The target is a bacterial CoA-binding protein. Its structures here are computed models, and every statement about how well a design binds it is a prediction from those models, not a measurement.

Target sequence: MECQMPKIITKDEKIIQILKQTKTIAIVGLSPDESKASHRVGKYLKEVGYKIIPIYPKEEEILGEKIYRSLDEVKEKIDMVNMFRKGSFASTLYEQIKKREDVKSFWLQLGIVNDGAGELALKDGIDFVQNKCIMIEHKKFEEDLK

The starting design is a 63-residue minibinder:

Starting sequence: GEEEEDEYKEEFERFTSKGIDVYALLERQLKKAKGKDMSRSEILQLVLEEAMEQYMERRRRRQ

The two are predicted to dock like this:
């Protein structure tokens, strides 16, 4: 049986809470390529009022924001880490997240799953979302977020 | 047979329950992607973005 049980599933109520509490989002894997989902999502989040901090291995600026090479380089407060990298990277990224005192949520984008990283985050008191597009969820809950 | 569990299945079912023909949207996106170097996740993301746009448009018209 190729059972995907258990998968960490975050309830709508919690997703709304996370989106309401968030002001600054570090987006890991935010591509400068306008045809990529990460670029469209980053642009949307900035347009609707979030402060965006791109984490990317190349380039100097995306969407008018300075690019950082890792979370360790970011001195600003980070409320959420949003990831567009392969699911296997989530565990490595979580090691960087847990070194910080400010991150309240860890969000793996649509199609990205890592229950192991999620279990670690939840155990440490960090909210976790996976396999959901934050742009789609934000649009879905537009009325709740007003 | 081995069942292919799709990370996108939950979202497809959500939009289908709202009357959006997500599989027609998928077929359209697969045709557009033919011969291009696009990952499965990129294609499926575009489908769900379009589905959300259709849902919002229909919701506004009903209100």

It sits on the target through its first and third helices. On helix 1, Glu7 packed on the target's Asn131 and made a backbone hydrogen bond to it, Tyr8 packed on Leu110 and Gly111, and Glu11 paired with Lys132. Arg14 paired with Glu137 but also lay near two target lysines, Lys132 and Lys140. On helix 3, Glu42 paired with Lys36 and Glu49 with Arg40. Gln45, Leu46, Leu48 and Met52 packed between and beyond them. This design was the first baseline.

## F15Y

After the F15Y substitution on helix 1, the predicted affinity for the target was far lower, and the baseline stayed as it was. Phe15 had only grazed the target's Ile136, and Tyr15 gave no pose that could be trusted. The added polar hydroxyl may suit a spot beside isoleucine poorly, but so light a contact does not explain so large a drop.

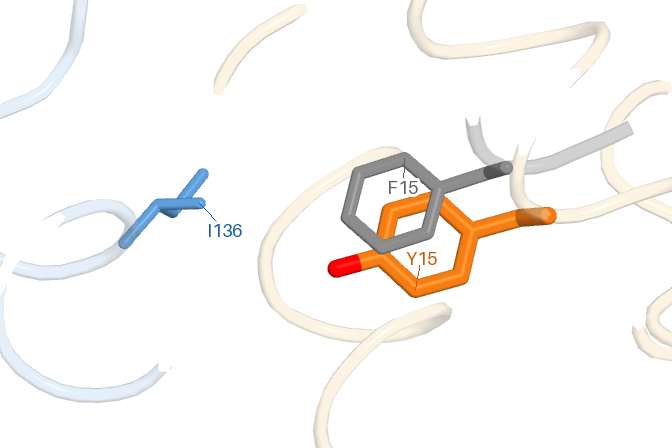
Close-up of F15Y, with the old side chain in gray, the new one in orange and the target's Ile136 in blue. Only one of the repeated predictions is pictured each time, with dashes for its possible hydrogen bonds; the text goes by what most predictions agree on, which may be fewer bonds.

## E42S

Carrying E42S on helix 3, the binder was predicted to bind worse than the baseline, which was kept. Glu42 had packed on the target's Lys36 and formed a salt bridge with it; Ser42 held no steady contact. The likely reason is charge: serine is short and neutral, so it cannot pair with a lysine.

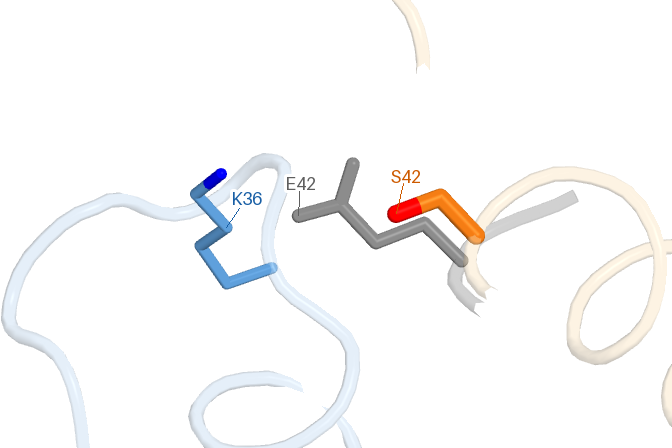
Close-up of E42S beside the target's Lys36.

## E7Q

In the event of E7Q, near the start of helix 1, affinity for the target was predicted to increase, and this design became the new baseline. The backbone hydrogen bond to the target's Asn131 remained. Gln7 also packed on Cys3 and Gly111, and its side chain hydrogen-bonded to the backbone of Gln4. A neutral amide probably suits this polar stretch of target loop better than a full negative charge.

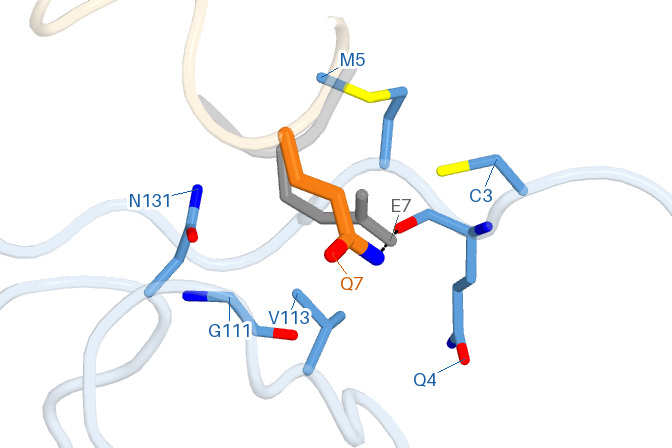
Close-up of E7Q with the target's Cys3, Gln4, Met5, Gly111, Val113 and Asn131.

## E49Q

When E49Q was introduced on helix 3, the complex with the target was predicted to be far weaker, so the baseline did not change. Glu49 had packed on the target's Arg40 and Met135 and formed a salt bridge with Arg40. Gln49 is similar in size but uncharged, and no reliable pose came out. Losing the charge opposite Arg40 is the likely cause.

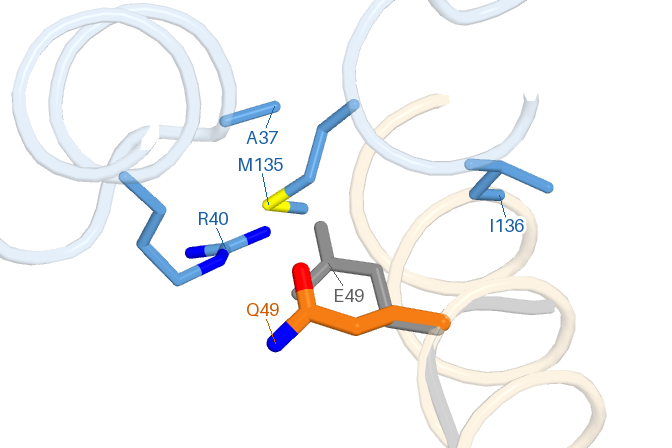
Close-up of E49Q, laid onto the earlier design's pose, with the target's Ala37, Arg40, Met135 and Ile136.

## Q7K + L48W

With Q7K + L48W in place, the binder appeared, by prediction, to fall far short of the baseline, which was retained. Gln7 had its contacts with the target's Cys3, Gly111, Gln4 and Asn131, while Leu48 on helix 3 only brushed Leu110 and Ile136. Neither new residue could be placed with confidence. Lysine brings a positive charge and tryptophan much more bulk, but the pair was tested together, so the fault cannot be assigned to either.

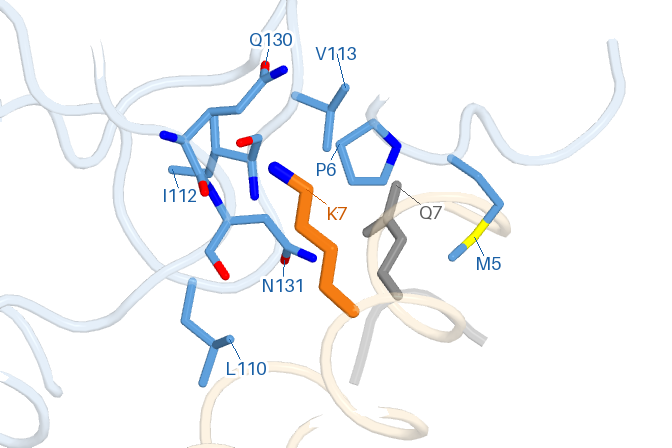
Close-up of Q7K, laid onto the earlier design's pose, with the target's Met5, Pro6, Leu110, Ile112, Val113, Gln130 and Asn131.

## E53D

After E53D on helix 3, the predicted affinity for the target was about the same, and the baseline was not replaced. Glu53 had formed a salt bridge with the target's Lys139, and Asp53 kept it. Elsewhere, the binder's Arg60 gained a salt bridge with Glu142. The unchanged negative charge probably accounts for the even result.

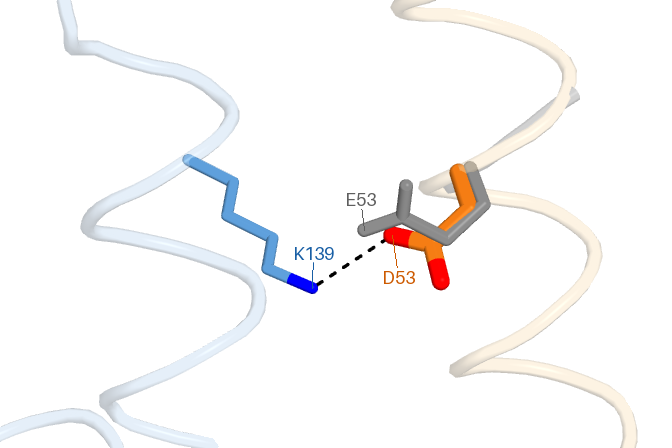
Close-up of E53D beside the target's Lys139.

## Q45E

Carrying Q45E on helix 3, the binder was predicted to bind much worse than the baseline, which stood. Gln45 had packed on the target's Ala37, and Glu45 yielded no dependable pose. A likely reason is that a full negative charge gains nothing from small, nonpolar alanine.

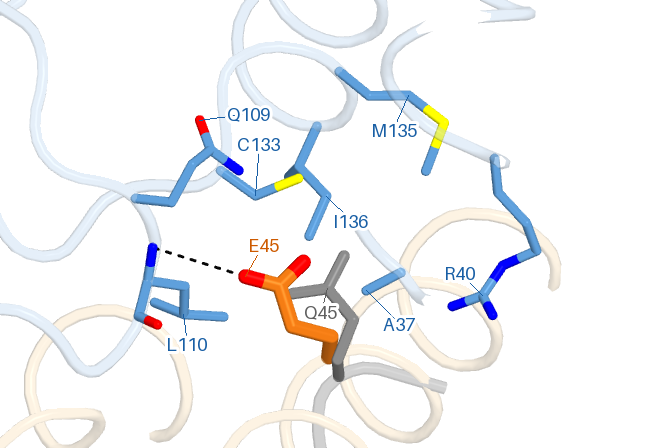
Close-up of Q45E with the target's Ala37, Arg40, Gln109, Leu110, Cys133, Met135 and Ile136.

## E49K

In the event of E49K, affinity for the target was predicted to decrease sharply, and the baseline remained in place. This substitution returned to the residue that paired with the target's Arg40 and packed on Met135. Lys49 reverses the charge, and its pose could not be trusted. Two positive groups facing each other would be expected to repel.

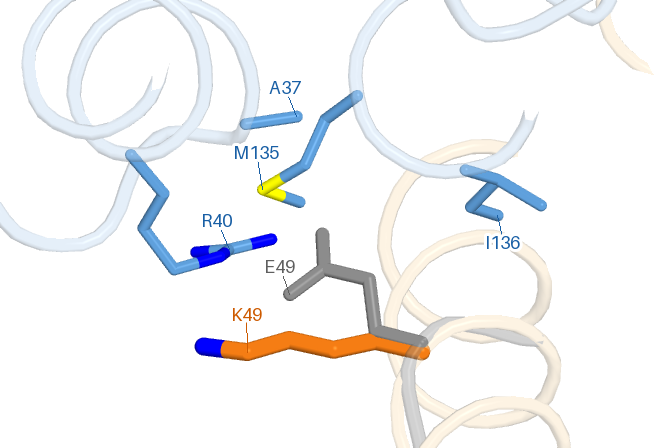
Close-up of E49K, laid onto the earlier design's pose, with the target's Ala37, Arg40, Met135 and Ile136.

## E49Y

When E49Y was introduced, the complex with the target was predicted to be far weaker, and the baseline was kept. Tyr49 put a large, neutral aromatic ring where Glu49 had met the target's Arg40 and Met135, again without a convincing pose. An aromatic ring can pack, but it probably cannot replace the lost salt bridge.

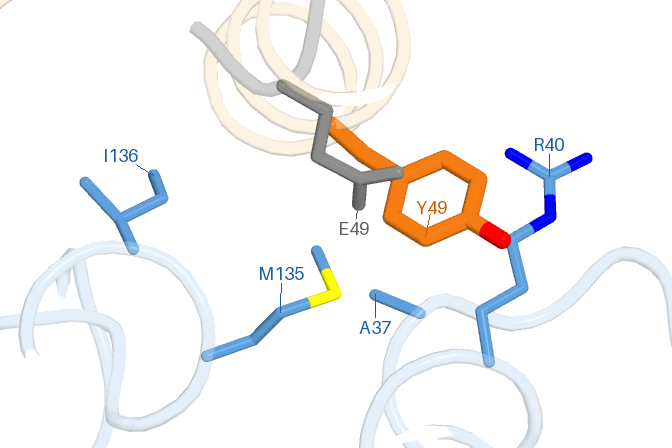
Close-up of E49Y with the target's Ala37, Arg40, Met135 and Ile136.

## E49L

With E49L in place, the binder appeared, by prediction, to do far worse than the baseline, which was unchanged. Leucine could in principle have suited the target's Met135, but it offers nothing to the charge on Arg40. No well-defined pose emerged, and the missing salt bridge is again the likely reason.

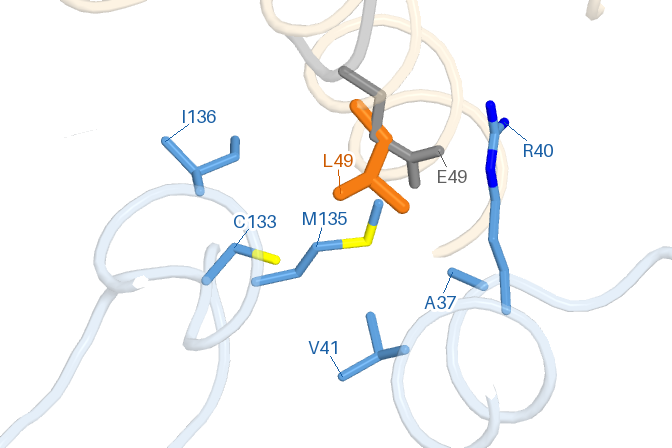
Close-up of E49L with the target's Ala37, Arg40, Val41, Cys133, Met135 and Ile136.

## E49I

After E49I, the predicted affinity for the target was far lower, and the baseline was not replaced. Here the new contacts could be read: Ile49 packed on the target's Cys133, Met135 and Ile136, but the salt bridge with Arg40 was gone and the binder shifted. Gln45 gained a hydrogen bond to Gln109, Met38 packed on Lys36, and Asp37 made a backbone hydrogen bond to Lys36. Gln7, in turn, lost its packing on Gly111 and its backbone hydrogen bond to Asn131. Extra nonpolar packing apparently did not make up for the lost charge pair.

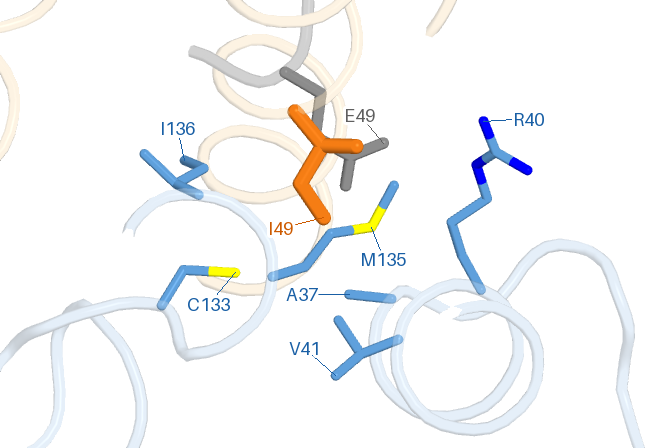
Close-up of E49I with the target's Ala37, Arg40, Val41, Cys133, Met135 and Ile136.

## D6G

Carrying D6G, near the start of helix 1, the binder was predicted to bind about as well as the baseline, which was left as it was. Asp6 had only skimmed the target's Met5, and Gly6, with no side chain, made no lasting contact. There was probably little there to lose.

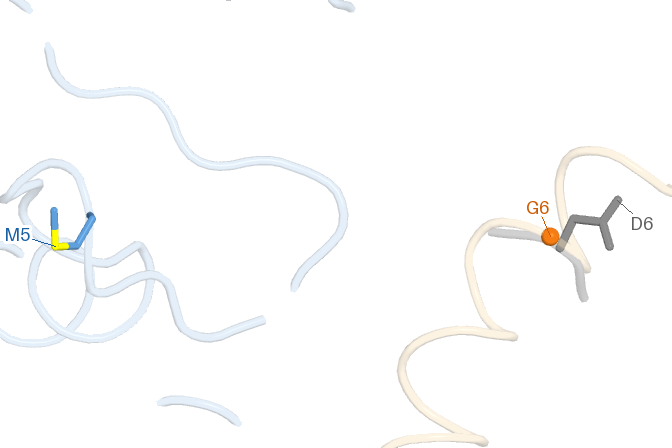
Close-up of D6G beside the target's Met5.

## R14E + M52A

In the event of R14E + M52A, affinity for the target was predicted to increase, and the pair was carried forward as the new baseline. On helix 1, Arg14 had sat near the like-charged Lys132 and Lys140 of the target; Glu14 formed a salt bridge with Lys140. On helix 3, Met52 had packed on Ile136, Lys139 and Lys140, and the smaller Ala52 kept the first two. Phe15 now packed on Ile136 and Lys140, and Tyr55 on Lys140, while Glu42 lost its packing on Lys36. Swapping repulsion for attraction at position 14 is a plausible source of the gain, but the two changes were not tested apart.

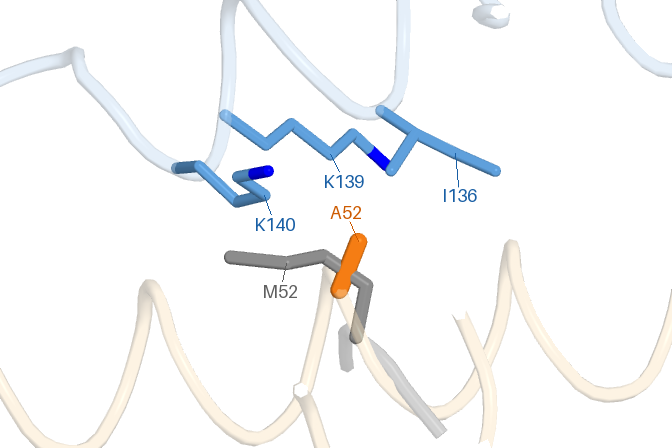
Close-up of M52A with the target's Ile136, Lys139 and Lys140.

## Q7L + M56D

When Q7L + M56D was introduced, the complex with the target was predicted to be far weaker, and the baseline stayed. Gln7 had its hydrogen bonds to Gln4 and Asn131, and Met56 on helix 3 had packed on the target's Lys139 and Glu142. The binder now settled in a different pose, with Leu7 against Arg40 and Asp56 just grazing Lys7, Val113 and Asn131. Leucine cannot replace glutamine's side-chain hydrogen bond, but with two changes made at once, the cause remains open.

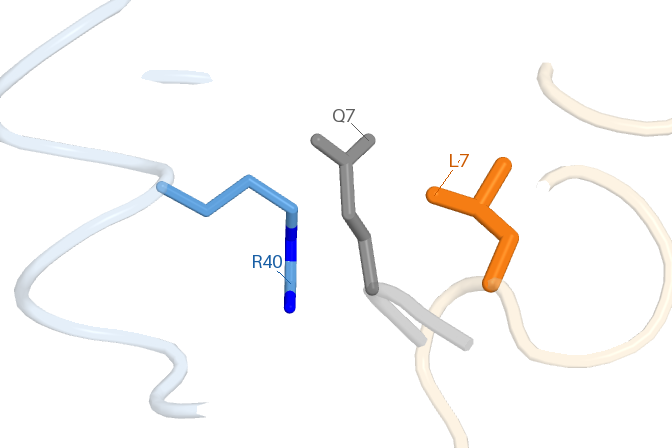
Close-up of Q7L, with the old binder laid onto the new pose, beside the target's Arg40.

## L46A

With L46A in place on helix 3, the binder appeared, by prediction, to underperform the baseline, which was retained. Leu46 had packed on the target's Arg40; Ala46 no longer reached a steady contact, and Gln7 lost its backbone hydrogen bond to Asn131. Alanine is probably too small to cover the arginine.

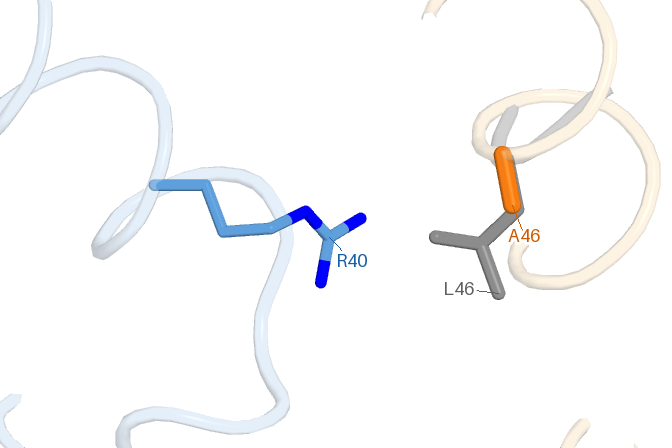
Close-up of L46A beside the target's Arg40.

## L48E

After L48E on helix 3, the predicted affinity for the target was far lower, and the baseline held. Leu48 had touched the target's Leu110 and Ile136 only lightly, yet Glu48 left no trustworthy pose. A charged side chain beside two nonpolar residues is probably unfavorable, though such slight contact does not fully account for the size of the loss.

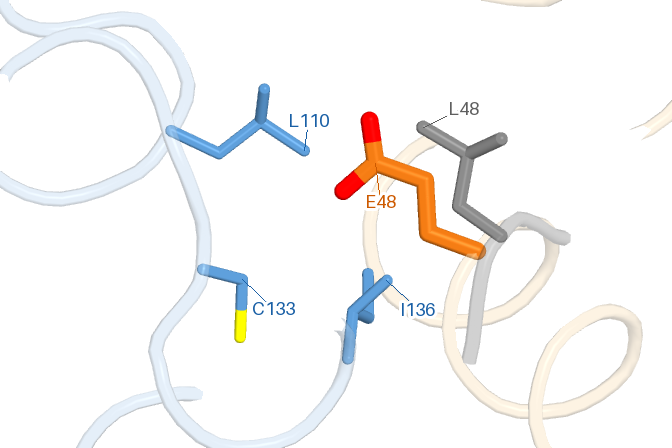
Close-up of L48E, laid onto the earlier design's pose, with the target's Leu110, Cys133 and Ile136.

## E3R

Carrying E3R, near the binder's first residue, the design was predicted to bind better than the baseline and took its place. Glu3 had packed on the target's Cys3, whereas Arg3 only lightly touched Glu2 and Cys3. A positive charge near Glu2 may help, but the contacts grew lighter rather than richer, so they do not really explain the gain.

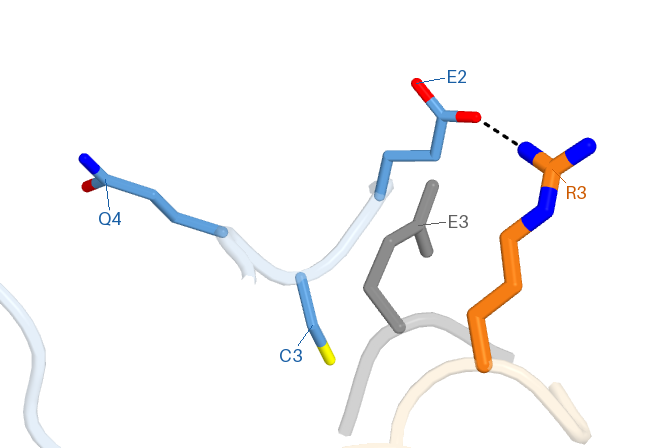
Close-up of E3R with the target's Glu2, Cys3 and Gln4.

## Q7P

In the event of Q7P, affinity for the target was predicted to decrease, and the baseline was kept. Gln7 had packed on the target's Cys3, Met5 and Gly111 and hydrogen-bonded to Gln4 and Asn131. Pro7 only packed on Asn131, and neighboring Asp6 lost its packing on Met5. Proline's side chain cannot hydrogen-bond, which probably explains much of the loss.

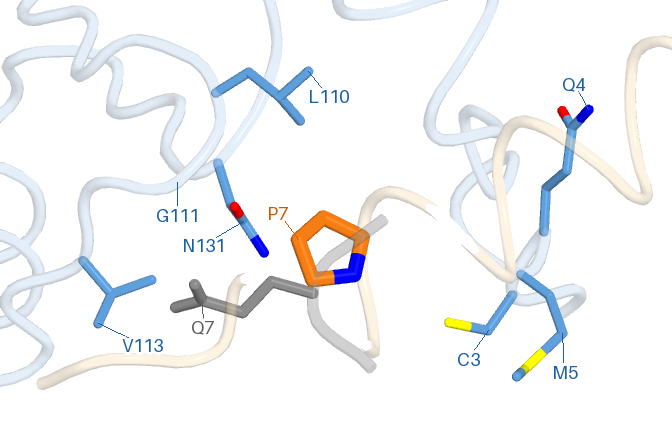
Close-up of Q7P with the target's Cys3, Gln4, Met5, Leu110, Gly111, Val113 and Asn131.

## The final design

The best design overall was the one that gained E3R, and it also carries E7Q and R14E + M52A. Its predicted binding is far better than that of the starting design.

Final sequence: GEREEDQYKEEFEEFTSKGIDVYALLERQLKKAKGKDMSRSEILQLVLEEAAEQYMERRRRRQ

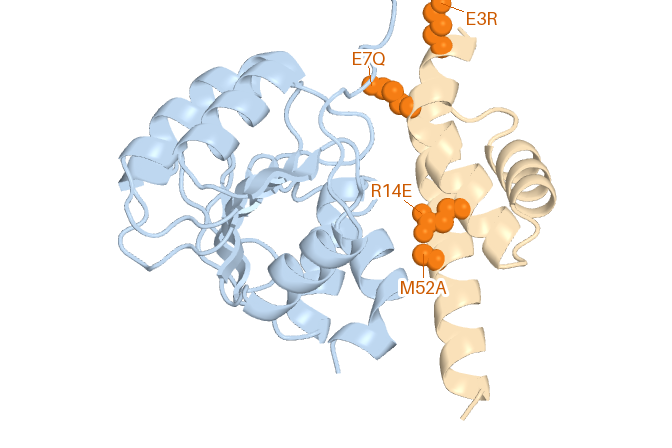
The whole final complex, with the target in pale blue, the binder in pale orange and the side chains that differ from the start as orange spheres.

## What this target wants from a binder

The predictions favor matching charges along helix 3. Position 49 needs glutamate opposite the target's Arg40: glutamine, lysine, tyrosine, leucine and isoleucine all fell far behind. Position 42 also favors an acid, to pair with Lys36, and position 53 accepts either glutamate or aspartate against Lys139.

Between those charges, the side chains should stay uncharged. Position 45 favors glutamine over glutamate beside Ala37, position 46 needs leucine's size against Arg40, and position 48 favors leucine over glutamate near Leu110 and Ile136.

On helix 1, position 7 favors glutamine, which can hydrogen-bond to the loop around Gln4; glutamate and proline did less well, while lysine and leucine were tried only alongside other changes. Position 15 favors phenylalanine over tyrosine. An acid at 14, facing Lys140, and alanine at 52 did well together, though their shares are unknown. Arginine at 3 is favored for reasons the contacts leave unclear, and position 6 matters little.

Above all, the predictions advise against giving up the charge that faces Arg40, or placing new charge against the nonpolar patches.